# Side-chain swaps in a minibinder against glycine cleavage system H protein

The target was the glycine cleavage system H protein from Rhodospirillales.

Target sequence: MAELFYTQEHQWISIENTVGTVGITDFAQKQLGDLVFVECPEVQKLYYKNEEVAVVESSKAASEVYMPVDGIILEINLILEAKPSLINSDPEGKGWIFRTKISNITDLRQLMDLKNYKSFLEESN

Starting minibinder, the first template: MVEEDMKEARKKLRKVKTFEELPEAIKAIKKVVREYLKQGRTEELNKEQKYTDKVVDKKAEELEQ

Modelled complex:
């Protein structure tokens, strides 16, 4: 299983070769509550780091998902469009939102590992 | 009525027999979800999603065989 890396906006990415799998963290889904809608990105479209790439929405709030690295979308998790609650039940596994071809692997150097992300959560909340 | 539309969308999903048919059935569900959101009926949608989740789970099991 690949190691997860994290952003300050509560996205995770796992990398296998040059392909990244992206979702939102367990912390993020808890803050949002029960999700009712996911808008996935456009397949084969290029997104830049920090660009809005997806939207997740609960009965309480909507939140943008930001692209963690430059990349072209390879595939989306179609199940989420019918079962958004999969993000609530398995946010860092089966609740992945999209996969991207990573354009520049040096973008990964600015992401947090799990230890640093946990420290970030403790300091920020 | 959006409730009836959701029931029809779930019925379409139950009828899916192949992985190739799945995207169209999922899009039907997404379209109805958008209508609930457009009408501001998010609490009702949350309740309806519990029924949809069961249909999705069962269909996923059926297609994995």
């Amino acid at each position: 299983m690949a190691e997860l890396f994290y952003t300050q906006e509560h996205q995770w990415i796992s990398i296998e070769n040059t392909v990244g799998t992206v979702g939102i963290t367990d912390f993020a889904q808890k803050q949002l509550g029960d999700l009712v809608f996911v808008e996935c990105p456009e397949v084969q479209k290029l997104y830049y780091k920090n660009e809005e790439v997806a939207v997740v929405e609960s009965s309480k709030a909507a939140s943008e998902v930001y692209m963690p690295v430059d990349g072209i979308i390879l595939e989306i998790n179609l199940i989420l469009e019918a079962k958004p609650s999969l993000i609530n039940s398995d946010p860092e596994g089966k609740g992945w939102i999209f996969r991207t071809k990573i354009s520049n692997i040096t973008d990964l150097r600015q992401l947090m590992d799990l230890k640093n992300y946990k420290s970030f959560l403790e300091e920020s909340n | 009525m959006v409730e009836e539309d959701m029931k029809e969308a779930r019925k379409k999903l139950r009828k899916v027999k192949t992985f190739e048919e799945l995207p169209e059935a999922i899009k039907a569900i997404k379209k109805v979800v958008r209508e609930y959101l457009k009408q501001g009926r998010t609490e009702e949608l949350n309740k309806e999603q519990k029924y949809t989740d069961k249909v999705v789970d069962k269909k996923a099991e059926e297609l994995e065989q």

All structures and binding outcomes here were computed by a model, not measured.

## 1. T to S at position 52

Binder T52, in helix 3, only grazed target A82. With serine in its place, the variant ranked lower and was set aside. The model could not place it confidently on the target. Serine lacks a methyl group of threonine that may have supported local packing, although so faint a contact explained little.

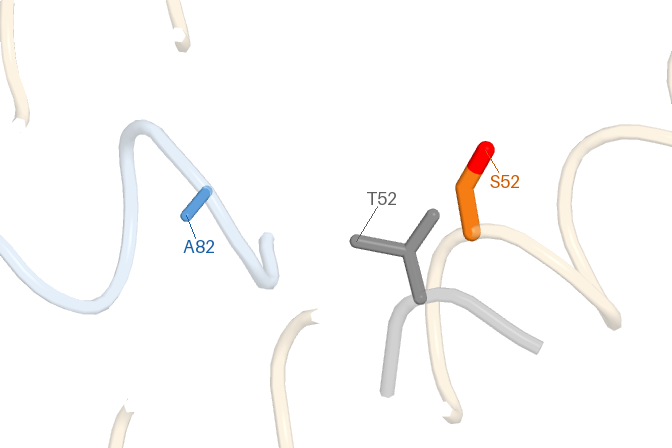
T to S at position 52 near target A82, with the old side chain in gray, the new one in orange and the target residue in blue. In every panel, a dashed line is a polar contact in that particular model; the text counts only contacts that most of the models share.

## 2. R to Y at position 34

In helix 2, binder R34 lay against target F37 and formed a salt bridge with target E39. Predicted binding was essentially unchanged by tyrosine, and the template kept its arginine. Y34 made no lasting target contact, while binder Q49 gained a hydrogen bond to the backbone of target V36. Either the arginine's contacts were worth little or the new bond offset their loss.

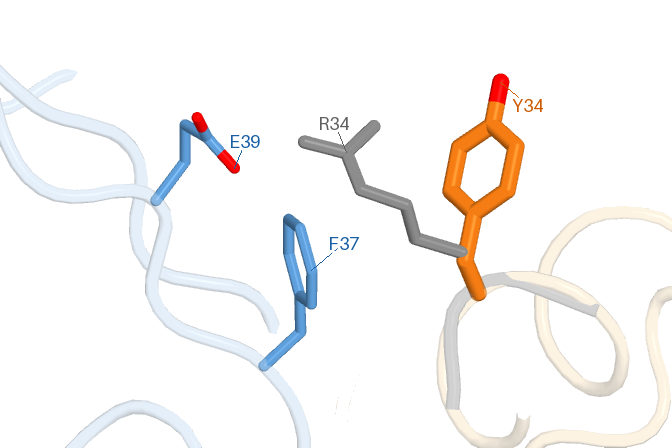
R to Y at position 34, with target F37 and E39.

## 3. A to L at position 60

Binder A60, in helix 3, had no consistent contact with the target. The leucine variant ranked far higher and became the template. L60 packed against target I79, which also gained contact with binder I26 and lost it with binder V56. Binder Q49 added a hydrogen bond to the backbone of target V36. The longer side chain probably helped by covering a hydrophobic surface beyond alanine's reach.

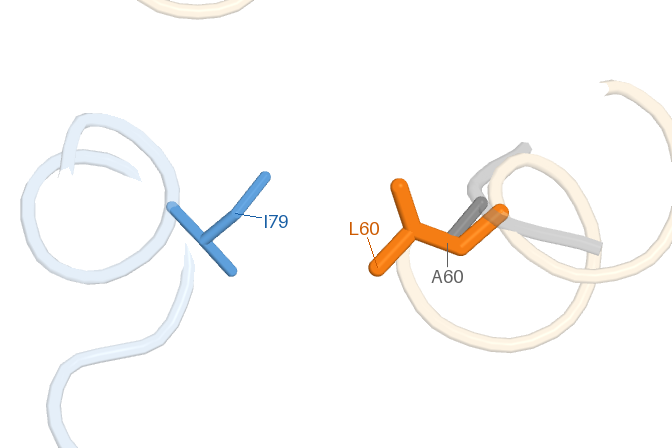
A to L at position 60, with target I79.

## 4. T to Y at position 52

Binder T52, still just brushing target A82, was swapped for tyrosine. By the model, this variant was far less likely to bind, and it was dropped. No reliable bound arrangement emerged. Since both the smaller serine and the larger tyrosine fared worse, the site may have required something close to threonine's size and shape.

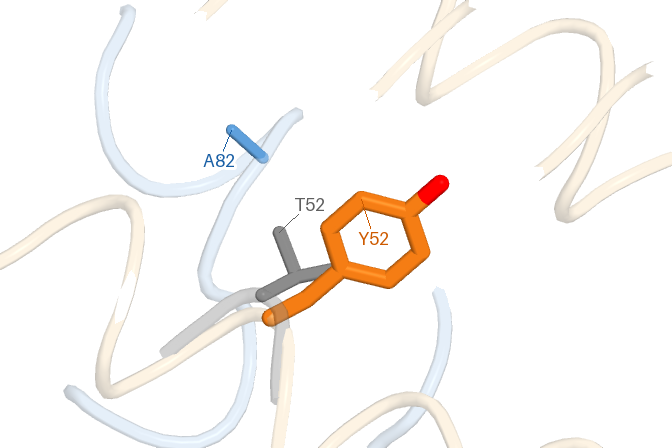
T to Y at position 52, with target A82.

## 5. D to A at position 57

Binder D57, in helix 3, formed a salt bridge with target K83. Predicted binding was greatly reduced by alanine, so the aspartate stayed. The variant's position on the target was uncertain. A methyl group cannot pair with a lysine's positive charge, which made loss of the bridge a likely cause.

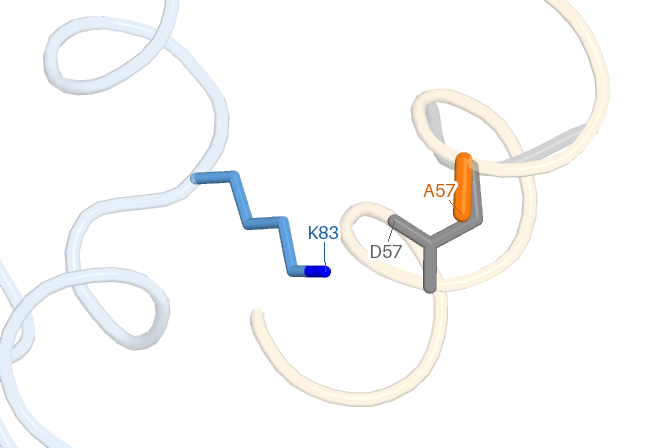
D to A at position 57, with target K83 and the variant overlaid on the template's pose.

## 6. V to A at position 33

Binder V33, in helix 2, rested against target F37. The swap to alanine was predicted to stabilize the complex, and it joined L60 in the template. A33 still touched the ring, while the hydrogen bond from binder Q49 moved from the backbone of target V36 to that of target A82. The smaller side chain may have let the binder settle more comfortably, and alanine also suits a helix better than valine does.

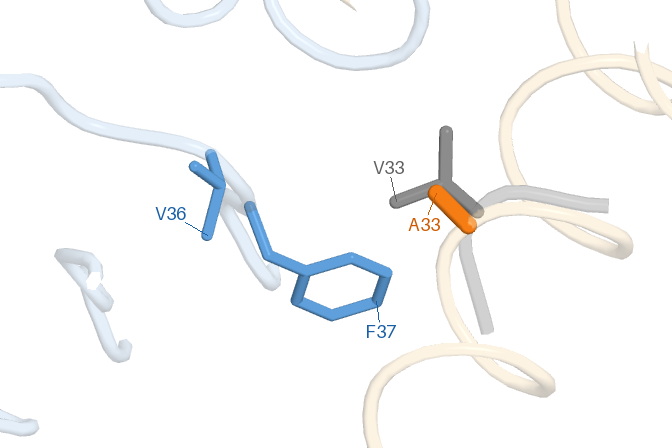
V to A at position 33, with target V36 and F37.

## 7. L to I at position 37

From helix 2, binder L37 touched both F37 and E57 of the target. Its isomer isoleucine ranked far lower and was not kept. I37 held on to target F37 alone, and a hydrogen bond between binder E43 and target S59 disappeared. Branching nearer the backbone probably left the side chain the wrong shape to span both partners.

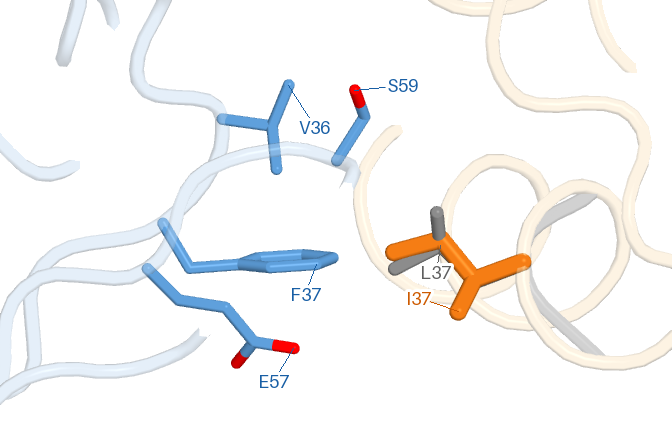
L to I at position 37, with target V36, F37, E57 and S59 and the template overlaid on the variant's pose.

## 8. M to S at position 1

Binder M1 sat in a loop at the start of the chain, without a stable target contact. The serine variant ranked about level with the template, which was retained. S1 likewise found no partner, as might be expected of a free terminus. The bond from binder E43 to target S59 was lost here too, suggesting that it mattered little.

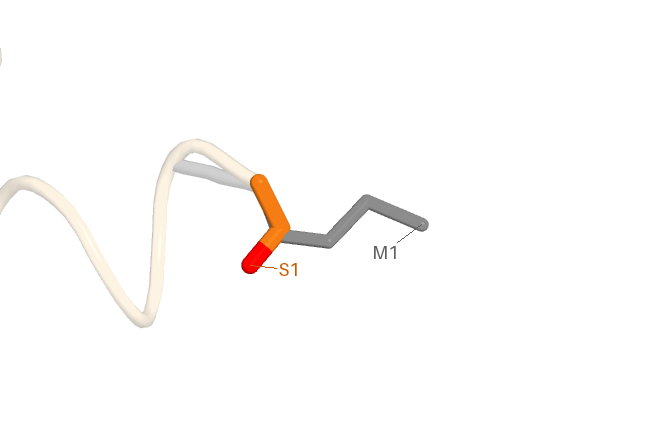
M to S at position 1, with no target residue near enough to be drawn.

## 9. L to M at position 45

Binder L45, in helix 3, packed against V36 on a target strand. Methionine was predicted to destabilize the complex severely, and leucine remained. M45 still touched target V36, so the contacts did not explain the result. A flexible, unbranched chain may have fitted less snugly than leucine's forked end.

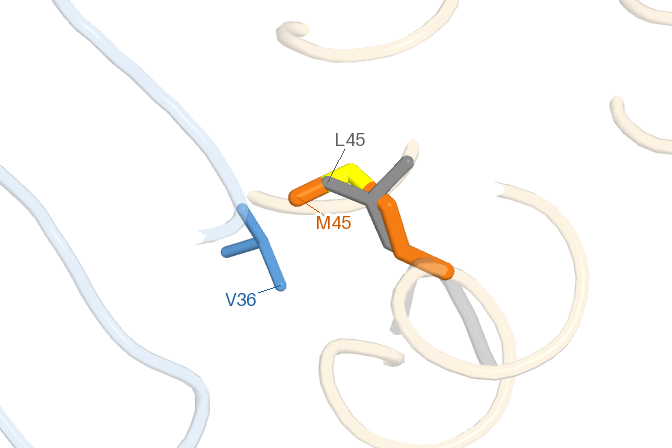
L to M at position 45, with target V36.

## 10. T to H at position 42

Binder T42, in helix 3, leaned on S59 in a target loop and hydrogen-bonded to its backbone. Histidine left predicted binding about the same and was not adopted. H42 touched target S59 and E57 and bonded to the latter, while binder E43 lost its bond to S59. One set of polar contacts seemed to have replaced another of similar value.

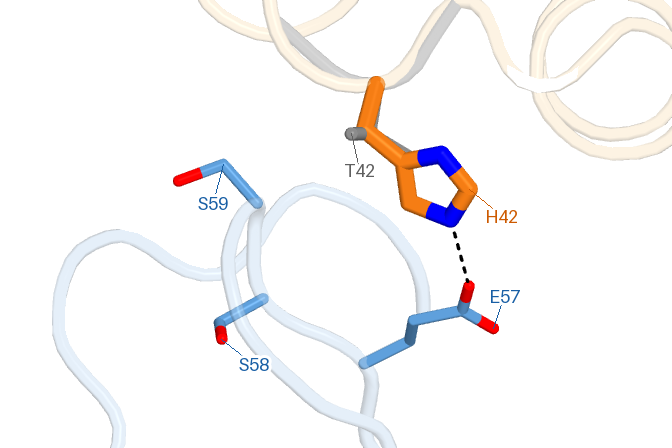
T to H at position 42, with target E57, S58 and S59.

## 11. K to I at position 30

Binder K30, in helix 2, lay against target F37 and E81 and formed salt bridges with target E39 and E81. With isoleucine, predicted binding fell sharply, and the swap was discarded. I30 kept the packing contacts but neither bridge. Binder I26 also parted from target I79 and E81, and binder I29 from target A82. The lysine's charge probably anchored helix 2 at the two glutamates, helping its neighbors stay seated.

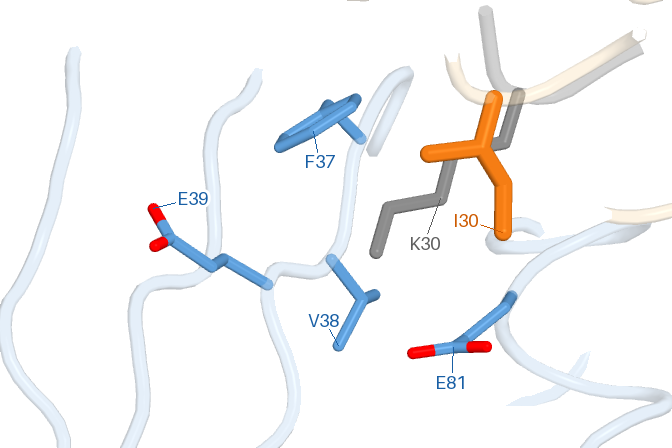
K to I at position 30, with target F37, V38, E39 and E81.

## 12. L to V at position 22

Binder L22, in helix 2, made only glancing contact with target I79. The valine variant ranked far below the template and went no further. V22 had no persistent target contact, but that small loss hardly accounted for so large an effect. Leucine may also have supported the binder's own fold, which the shorter, less helix-friendly valine could have disturbed.

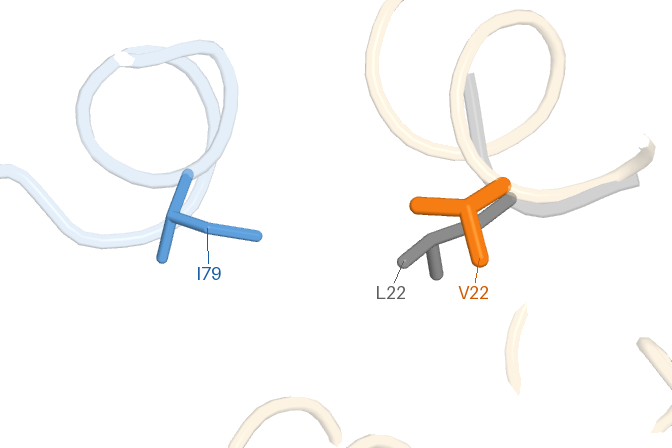
L to V at position 22, with target I79.

## 13. E to Q at position 43

Binder E43, in helix 3, formed a hydrogen bond with target S59. The model found the glutamine variant about as likely to bind, and the template stood. Q43 merely skimmed S59, and binder T42 lost its bond to that residue's backbone. Neither the negative charge nor these bonds appeared to contribute much.

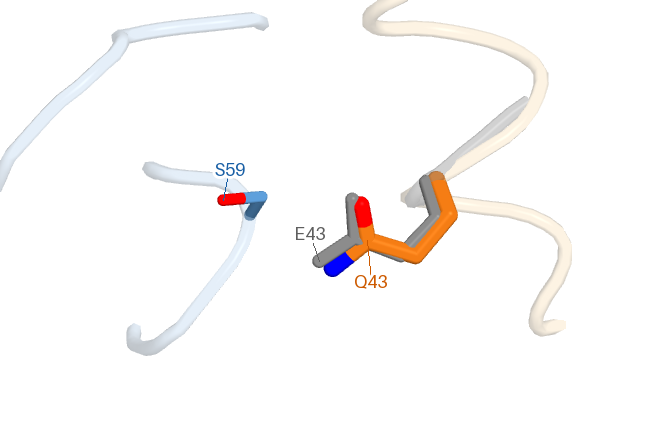
E to Q at position 43, with target S59.

## 14. R to L at position 34

Binder R34, still touching target F37 and paired with target E39, was swapped for leucine. The ranking scarcely moved, so arginine was retained. L34 preserved the contact with the ring but could form no salt bridge. Together with the tyrosine variant, this suggested that the bridge was dispensable, in contrast to those made by binder K30.

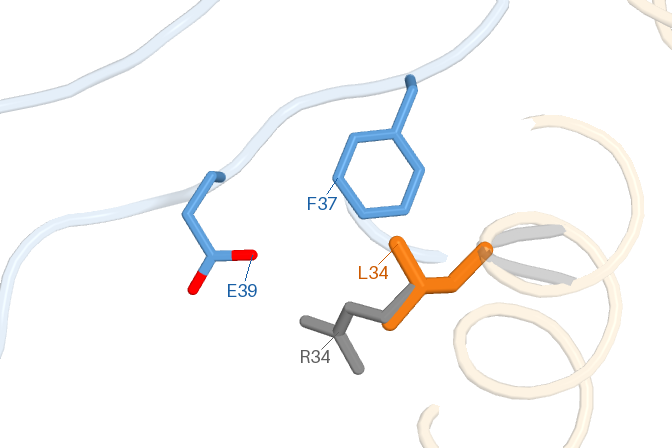
R to L at position 34, with target F37 and E39.

## 15. L to F at position 37

Binder L37, spanning target F37 and E57, was next swapped for phenylalanine. This was predicted to destabilize the complex greatly, and leucine stayed. The new ring touched target E57 but not target F37, and binder T42 and E43 both lost their hydrogen bonds to target S59. Isoleucine and phenylalanine each kept only one of leucine's partners, implying that shape mattered beyond hydrophobicity.

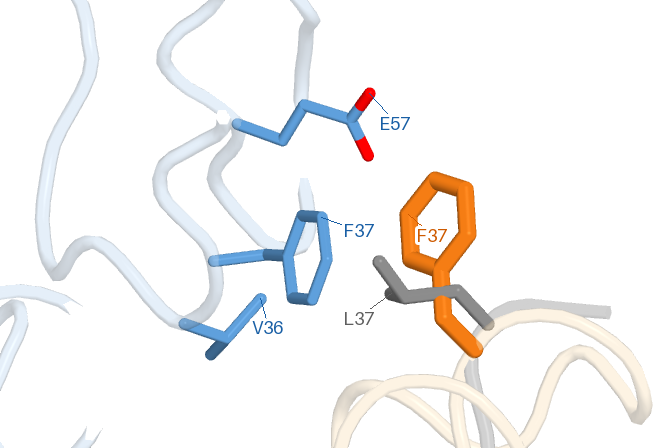
L to F at binder position 37, with target V36, F37 and E57.

## 16. D to E at position 57

Binder D57, the salt-bridge partner of target K83, was lengthened to glutamate. The variant ranked far lower and was rejected. The glutamate kept the bridge and also packed against K83, while binder Q49 shifted its hydrogen bond from the backbone of target A82 to that of target V36. Charge alone was apparently insufficient, and the extra methylene may have nudged helix 3 out of its preferred position.

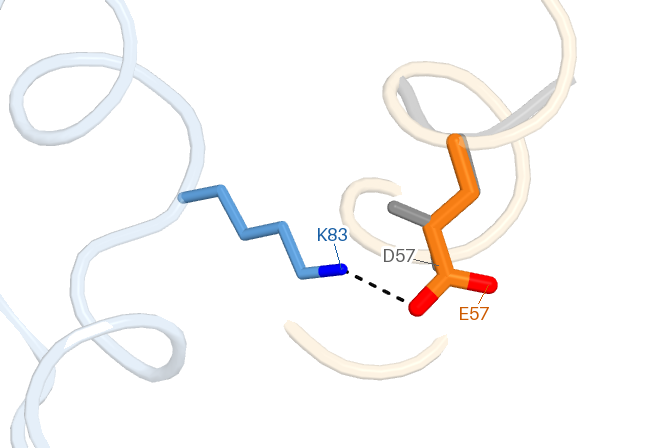
D to E at binder position 57, with target K83.

## 17. I to K at position 26

Binder I26, in helix 2, nestled among L78, I79, E81 and A82 on a helical stretch of the target. Lysine made binding much less likely, by the model, and was not carried forward. The variant could not be positioned with confidence. Burying a charge in this largely nonpolar patch was probably too costly, even with target E81 nearby.

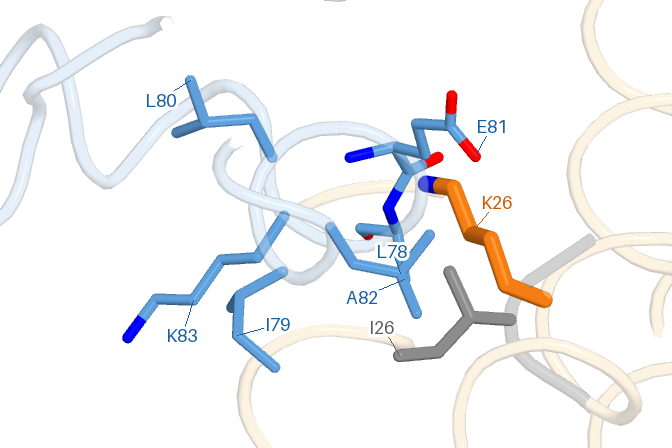
I to K at position 26, with target L78 through K83 and the variant overlaid on the template's pose.

## 18. E to D at position 43

Binder E43, hydrogen-bonded to target S59, was shortened to aspartate. Predicted binding held roughly steady, and the template was left as it was. D43 made only marginal contact with S59. As with glutamine, losing the bond seemed to cost little, perhaps because water could satisfy these polar groups equally well.

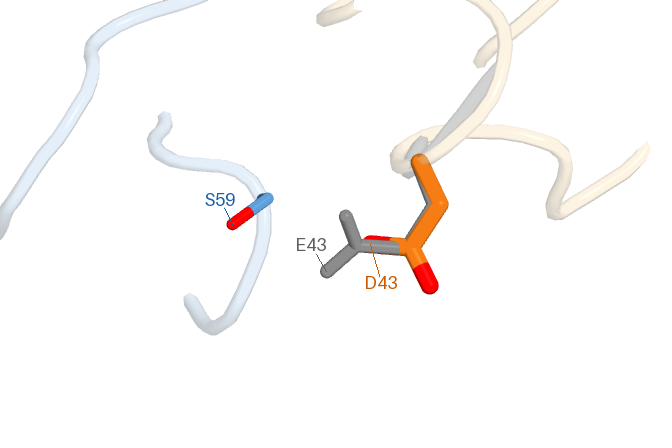
E to D at position 43, with target S59.

## The final template and the target's preferences

The best design carried two swaps, A to L at position 60 and V to A at position 33. It ranked far higher than the start, and its interface was predicted with confidence.

Final sequence: MVEEDMKEARKKLRKVKTFEELPEAIKAIKKVAREYLKQGRTEELNKEQKYTDKVVDKKLEELEQ

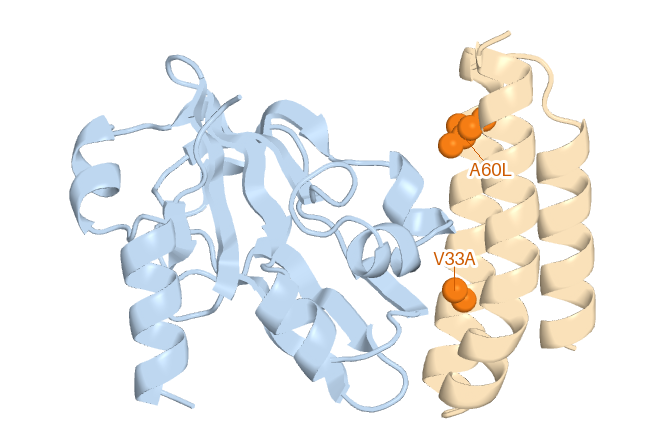
The whole final complex, with the target in pale blue, the binder in pale orange and the side chains that differ from the start as orange spheres.

The predictions favored nonpolar cover for the target's helical patch around L78, I79 and A82, supplied by binder I26 and extended by L60. Over target V36 and F37, they favored particular shapes: a small alanine at binder position 33 and leucines at 37 and 45.

Among charged residues, the model preferred lysine at binder position 30, paired with target E39 and E81, and the short aspartate at position 57, paired with target K83. Binder positions 1, 34, 42 and 43 tolerated the swaps tried but gained nothing from them.

The predictions argued against a positive charge at binder position 26 and against removing the charge at 30 or 57. They also disfavored seemingly conservative swaps at 37, 45 and 57, even where contacts survived. Binder L22 and T52 were best left alone, although they hardly met the target in the modelled complex.